Reading a Helical Minibinder Against an Acyl-Carrier Protein Synthase

The target is citrate lyase holo-[acyl-carrier protein] synthase from an unclassified Candidatus Arthromitus, and the binder is a 64-residue minibinder. Every structure and every verdict on binding below comes from computational prediction; nothing has been measured.

Target sequence: MIFNFKGKIQSSVFIDNLLAKSEGNILIIRPIYYKEIKKAEISLSILNLIIDKLESLYGNDMTFKMIMSDDDGPITFVVINKDSFSLKHDMSVLEDEDELGMLGVFMVYDKVENRFIKRSEANSDYRVCPICHNEEYINCDINKKHSRDKIVKFLSSKYSEIRKYFFSII
Starting binder sequence: SADEDAEQIFKFVEENDIEKFSKSRLRLLLVFVEDDIKAYDDPNDPYPIRLREVKAEVERLIAQ

The site on the target is built mostly from helices. One stretch supplies Glu41, Ile42, Leu44, Ser45, Asn48, Leu49, Asp52 and Glu55; another supplies Tyr159, Ile162, Arg163, Phe166 and Phe167, with Ile169 and Ile170 in the loop that follows. It therefore offers a greasy, aromatic patch around Phe166 and Phe167, a positive charge at Arg163, and acidic groups at Glu41, Asp52 and Glu55.

The binder meets this site with two helices. From helix 1, Ile9 and Phe12 lie against the target's phenylalanines, while Asp5 and Gln8 engage target Arg163. From helix 2, Phe32 sits among target Leu49, Tyr159, Ile162, Arg163, Phe166 and Phe167, with Leu28 and Leu29 beside it on the phenylalanines. Around them, Val31 covers target Asn48 and Leu49, Arg25 reaches the backbone of Ile170, Arg27 pairs with Asp52 and Glu55, Asp35 hydrogen-bonds to Ser45 and Tyr159, and Asp36 forms a salt bridge with Arg163. Each round below changes the reference, the best design so far, and a variant predicted to be better becomes the new reference.

The first round makes the mutation Leu28→Lys in helix 2. It is predicted to be neutral, and the reference stays as it is. Leu28 rests on target Phe166; Lys28 keeps that contact and adds one to Leu49, while Arg25 gains a hydrogen bond to the backbone of target Ile169. Lysine's long carbon chain can probably cover a greasy surface much as leucine does.

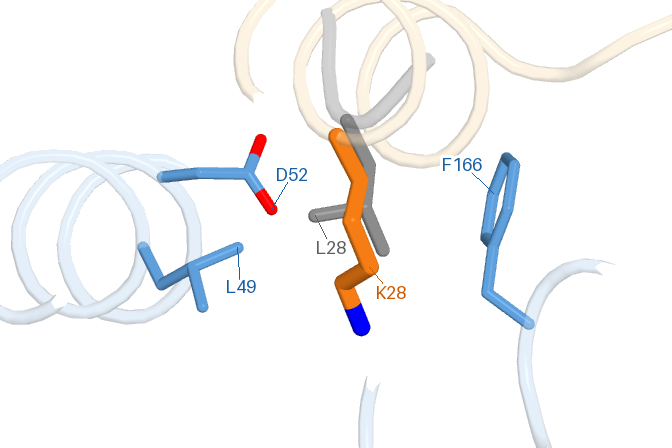
Leu28→Lys with target Leu49, Asp52 and Phe166; the old side chain is gray, the new one orange and the target's residues blue. These views use one predicted model apiece and draw its polar contacts as dashes; the text counts only contacts that most of the models share.

The next mutation is Ala2→Lys, near the start of helix 1. It comes out ahead in the prediction and becomes the reference. Neither Ala2 nor Lys2 holds a steady contact with the target. Arg25 again gains its hydrogen bond to the backbone of target Ile169, but that also appeared with the neutral Lys28, so the contacts leave the benefit unexplained.

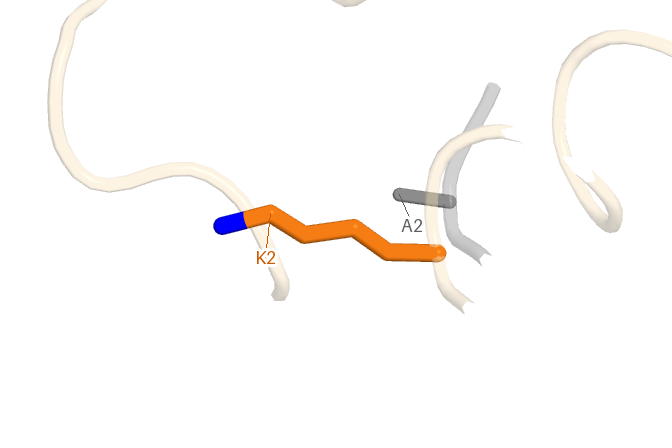
Ala2→Lys, with no target residue close enough to be drawn.

Two helix 2 mutations come together in the following round: Arg27→Ile and Leu29→Val. The pair is predicted to be strongly deleterious, and the reference is kept. Beforehand, Arg27 forms a salt bridge with target Asp52, and Leu29 lies against Phe166 and Phe167. Afterward the model cannot place the binder with confidence, so no new contacts can be read. Valine is smaller than leucine and may fill the space beside the phenylalanines less well, but the round doesn't separate the two changes.

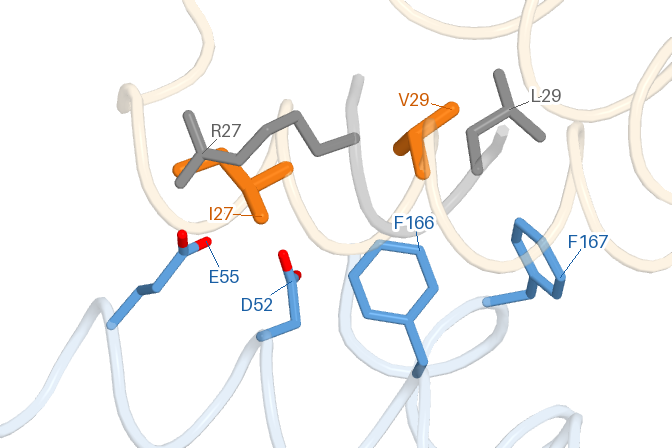
Arg27→Ile and Leu29→Val with target Asp52, Glu55, Phe166 and Phe167.

Lys38→Arg, toward the end of helix 2, is a mutation from one positive side chain to another. Predicted affinity rises, and Arg38 enters the reference. Lys38 only grazes target Leu44, whereas Arg38 settles against it. The larger arginine side chain probably covers more of that leucine.

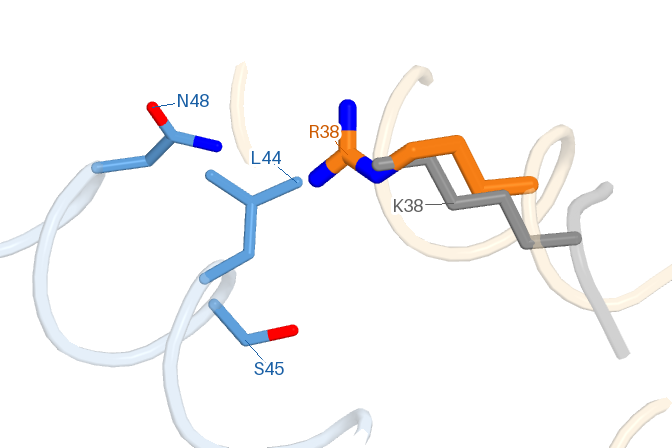
Lys38→Arg with target Leu44, Ser45 and Asn48.

Helix 1 takes two mutations at once in the next round, Ile9→Leu and Phe12→Met. Together they come out behind in the prediction, so neither is carried forward. Leu9 keeps Ile9's contact with target Phe167. Met12 also touches Phe167 but gives up the contact Phe12 had with Phe166. Asp5 gains a salt bridge with Arg163, which evidently doesn't make up the difference. Methionine has no aromatic ring to set against the target's phenylalanines, a likely though unisolated cause.

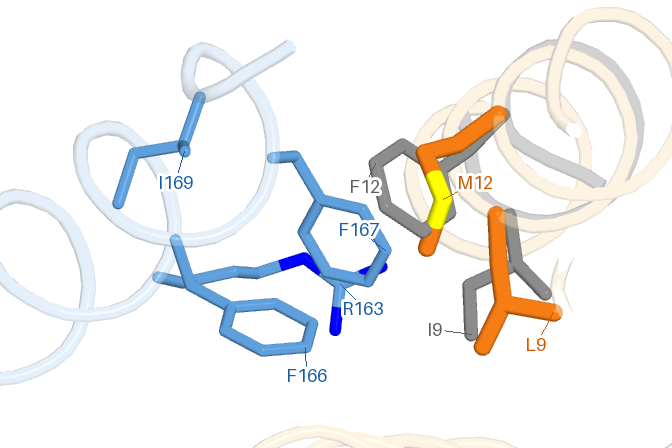
Ile9→Leu and Phe12→Met with target Arg163, Phe166, Phe167 and Ile169.

Now Phe12→Pro in helix 1 is paired with Phe32→Met in helix 2. Predicted affinity falls sharply, and the reference stands. Phe12 had covered target Phe166 and Phe167, and Phe32 had touched those two along with Leu49, Tyr159 and Arg163. The model no longer finds a dependable arrangement for the complex. Proline fits poorly within a helix, which may be part of the trouble, but the share owed to each mutation is unknown.

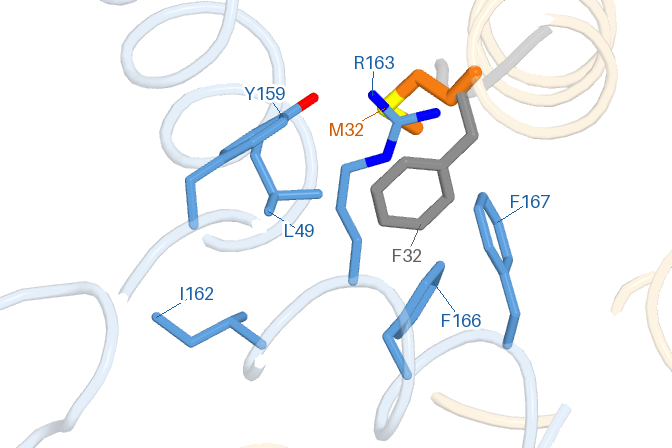
Phe32→Met with target Leu49, Tyr159, Ile162, Arg163, Phe166 and Phe167.

Leu28→Lys returns, this time in a reference that carries Lys2 and Arg38. Once more it is predicted to be neutral, and Leu28 remains. Both side chains rest on target Phe166, with no added contact to Leu49. The repeat suggests that this position accepts either a greasy side chain or a long one ending in a charge.

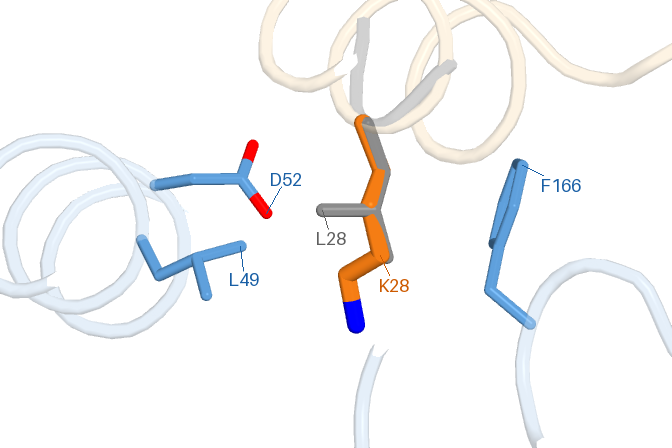
Leu28→Lys in the later reference, with target Leu49, Asp52 and Phe166.

Another pair follows, Asp5→Ala in helix 1 and Leu29→Val in helix 2. It is predicted to be far worse than the reference, which is retained. Ala5 keeps the backbone hydrogen bond to target Arg163 but loses the side-chain packing there. Val29 keeps Phe166 and loses Phe167. The binder also shifts on the target, and Phe12 comes away from Phe166. Both new side chains are smaller, so a less well-filled interface is a reasonable inference, without showing which change matters more.

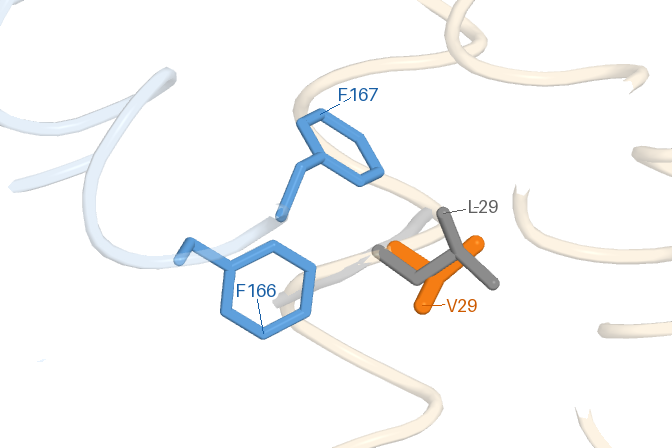
Leu29→Val with target Phe166 and Phe167.

The next round combines Phe12→Tyr in helix 1 with Asp35→His in helix 2. The combination is predicted to be beneficial, and both mutations join the reference. Tyr12 still covers target Phe166 and Phe167. At position 35, aspartate packs on Ser45 and Tyr159 and hydrogen-bonds to Tyr159; histidine packs on the same two but hydrogen-bonds to Ser45. Nearby, Arg38 gains a salt bridge with Glu41 and a hydrogen bond to Ser45. Opposite charges attract, so the Glu41 pairing may contribute, but the credit can't be divided between the mutations.

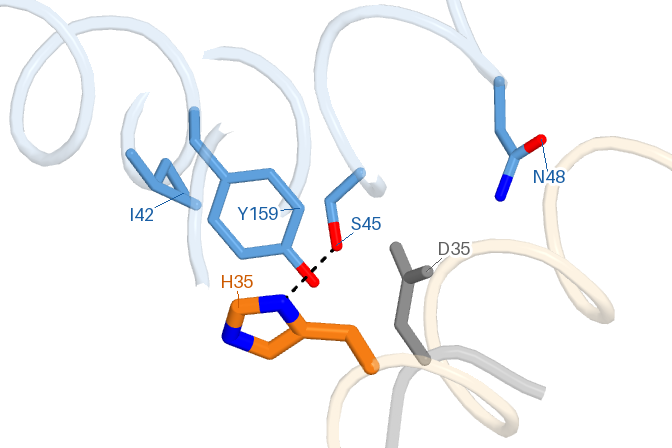
Asp35→His with target Ile42, Ser45, Asn48 and Tyr159.

Tyr12→Phe, which restores the earlier residue, is then joined by Phe32→Pro. The result is strongly deleterious in the prediction, and the reference keeps Tyr12 and Phe32. Phe12 now touches target Phe167 and Ile170. Pro32 retains Phe166 and Phe167 but loses Tyr159, Ile162 and Arg163. The binder shifts, Arg25 leaves Phe166, and Leu29 leaves both phenylalanines, despite new contacts from Lys2 to Glu41 and from Asp5 to Tyr159. Since earlier references carried Phe12, suspicion falls on proline in the middle of helix 2.

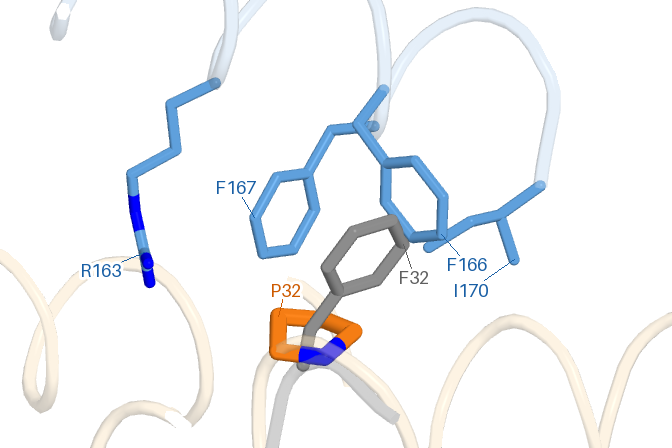
Phe32→Pro with target Arg163, Phe166, Phe167 and Ile170, the old binder laid onto the new pose.

Phe32→Gly tests the same position alone. Predicted affinity falls by a large margin, and the reference is unchanged. Phe32 touches five target residues, from Tyr159 to Phe167; Gly32 just brushes Phe166. The binder shifts again, and Tyr12, Arg25 and Leu28 all lose Phe166. Glycine has no side chain with which to replace the lost ring, and here no second mutation clouds the reading.

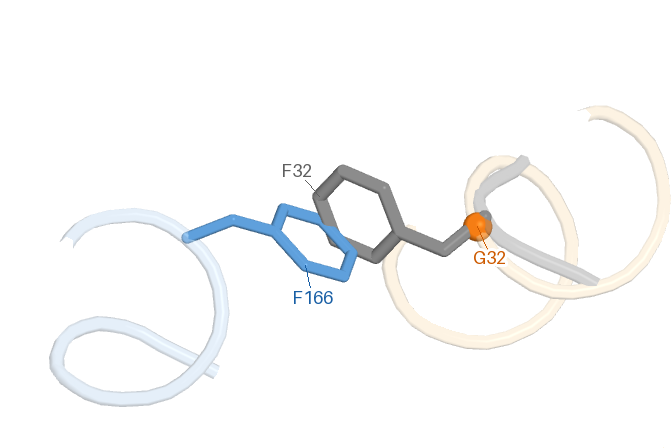
Phe32→Gly with target Phe166, the old binder laid onto the new pose.

Ile9→Val in helix 1 and Arg27→Leu in helix 2 make up the following round. This pair comes out ahead in the prediction and is carried forward. Val9 still rests on target Phe167. In this reference Arg27 makes only slight contact with Asp52 and Glu55, and Leu27 does the same, so little appears to be given up. Val31 adds a contact with Ser45. These small differences don't really account for the gain.

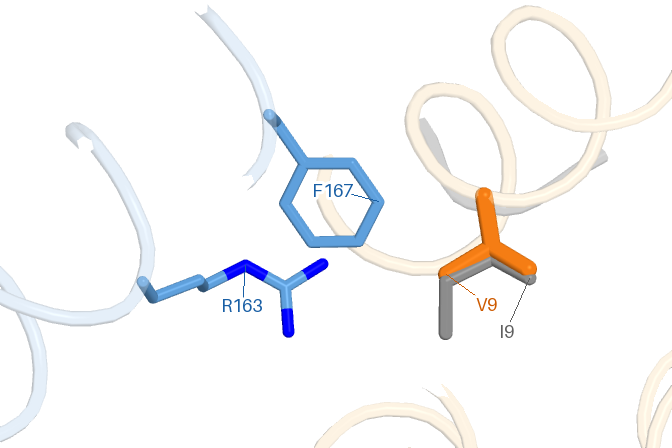
Ile9→Val with target Arg163 and Phe167.

Position 9 changes again, Val9→Phe, alongside Asn16→His in the loop between the helices. The prediction puts this pair far behind, and the reference holds. Phe9 still meets target Phe167, and residue 16 grazes Ile170 before and after. Elsewhere, Phe32 loses Ile162. A ring as large as phenylalanine's may crowd a place that suits smaller side chains, although the histidine can't be excluded as a cause.

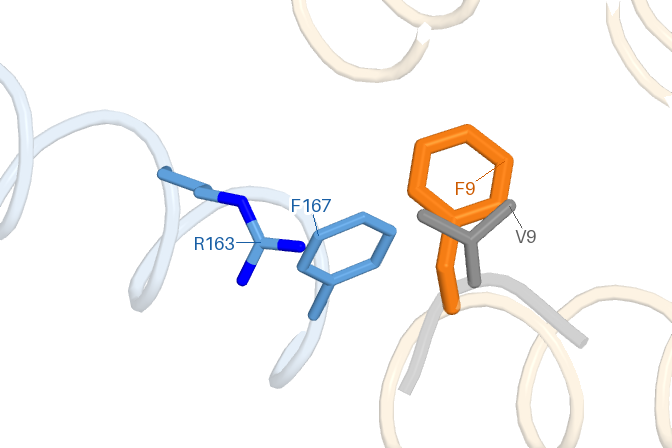
Val9→Phe with target Arg163 and Phe167.

Val31→Tyr, in helix 2, comes next on its own. It is predicted to be severely deleterious, and Val31 stays. Valine packs against target Ser45, Asn48 and Leu49. With tyrosine the model yields no trustworthy placement of the binder. The much bulkier side chain probably doesn't fit the space that valine fills.

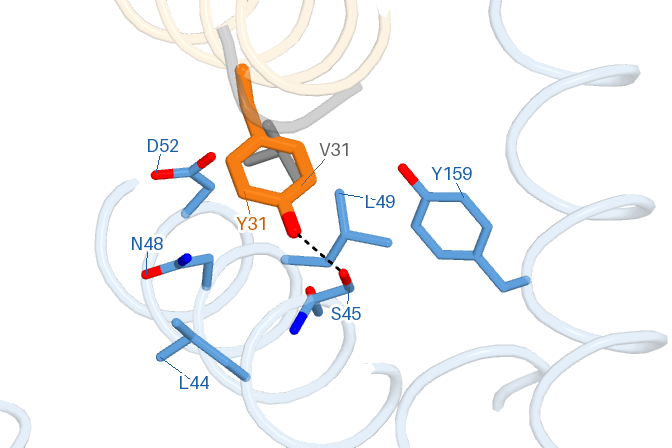
Val31→Tyr with target Leu44, Ser45, Asn48, Leu49, Asp52 and Tyr159.

Glu34→Asp and Asp36→Tyr, both in helix 2, are made together. Predicted affinity drops steeply, and the reference remains. Glu34 had only light contact with target Asn48, and Asp34 has none that lasts. Asp36 had formed a salt bridge with Arg163; Tyr36 instead lies on Met68, with the binder docked differently. Tyrosine can't replace aspartate's negative charge opposite Arg163, which probably matters more than the slight change at 34, though the two weren't separated.

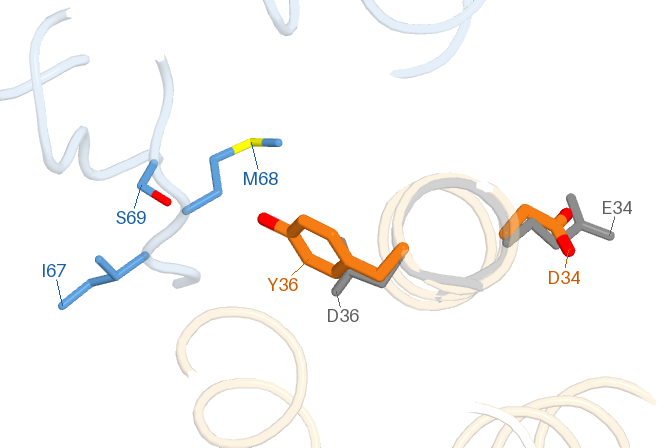
Glu34→Asp and Asp36→Tyr with target Ile67, Met68 and Ser69, the old binder laid onto the new pose.

Arg25→Trp, at the start of helix 2, is a single mutation. It is predicted to be deleterious, and Arg25 is kept. Arginine packs on target Phe166 and hydrogen-bonds to the backbone of Ile169 and Ile170. Tryptophan packs on Phe166 and Ile169 but makes neither hydrogen bond. Its added aromatic surface seems not to repay that loss.

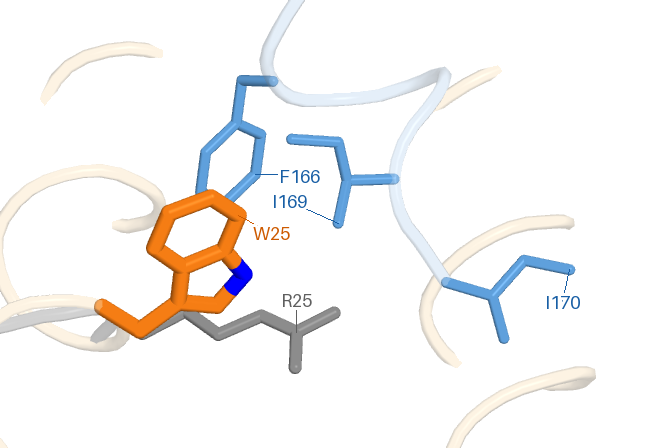
Arg25→Trp with target Phe166, Ile169 and Ile170.

The best design overall is thus the reference from the round that brought in Val9 and Leu27. It differs from the start by Ala2→Lys, Ile9→Val, Phe12→Tyr, Arg27→Leu, Asp35→His and Lys38→Arg, and is predicted to be far better than the starting design.

Final binder sequence: SKDEDAEQVFKYVEENDIEKFSKSRLLLLLVFVEHDIRAYDDPNDPYPIRLREVKAEVERLIAQ

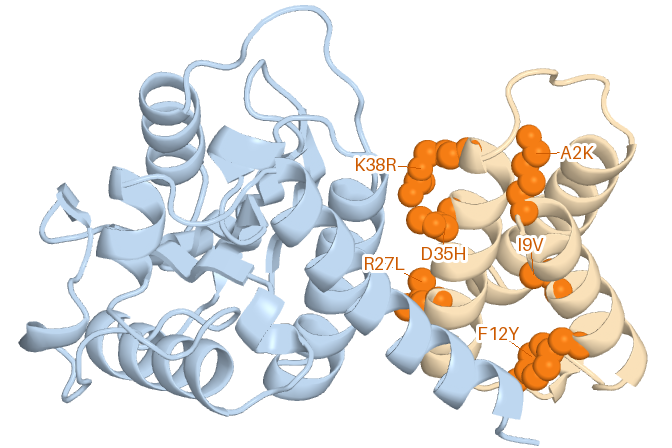
The whole final complex, target pale blue and binder pale orange, with the side chains that differ from the start as orange spheres.

What does this target want from a binder? The predictions favor, above all, a large aromatic side chain at position 32, among target Tyr159, Ile162, Arg163, Phe166 and Phe167. Glycine there is strongly unfavorable by itself, and methionine and proline appear only in failing pairs. Position 12 also favors an aromatic residue, either phenylalanine or tyrosine. Leucine at 29 looks worth keeping, since valine appears in two poor pairs, though never alone. Position 28 is more forgiving and accepts leucine or lysine.

Around this core, the predictions favor a compact valine at 31 and a small greasy residue at 9, with the warning against phenylalanine at 9 less certain because it came with another change. Polar and charged groups belong at the edges: arginine at 25 for the backbone of Ile169 and Ile170, arginine at 38 near Leu44 and Glu41, and, more tentatively, aspartate at 36 opposite Arg163. Histidine at 35 is favored only as tyrosine's partner. Arginine at 27 seems dispensable, as leucine is accepted there in a favorable pair. What to avoid is proline within either helix, bulk at position 31, and the exchange of a well-placed charge for mere surface.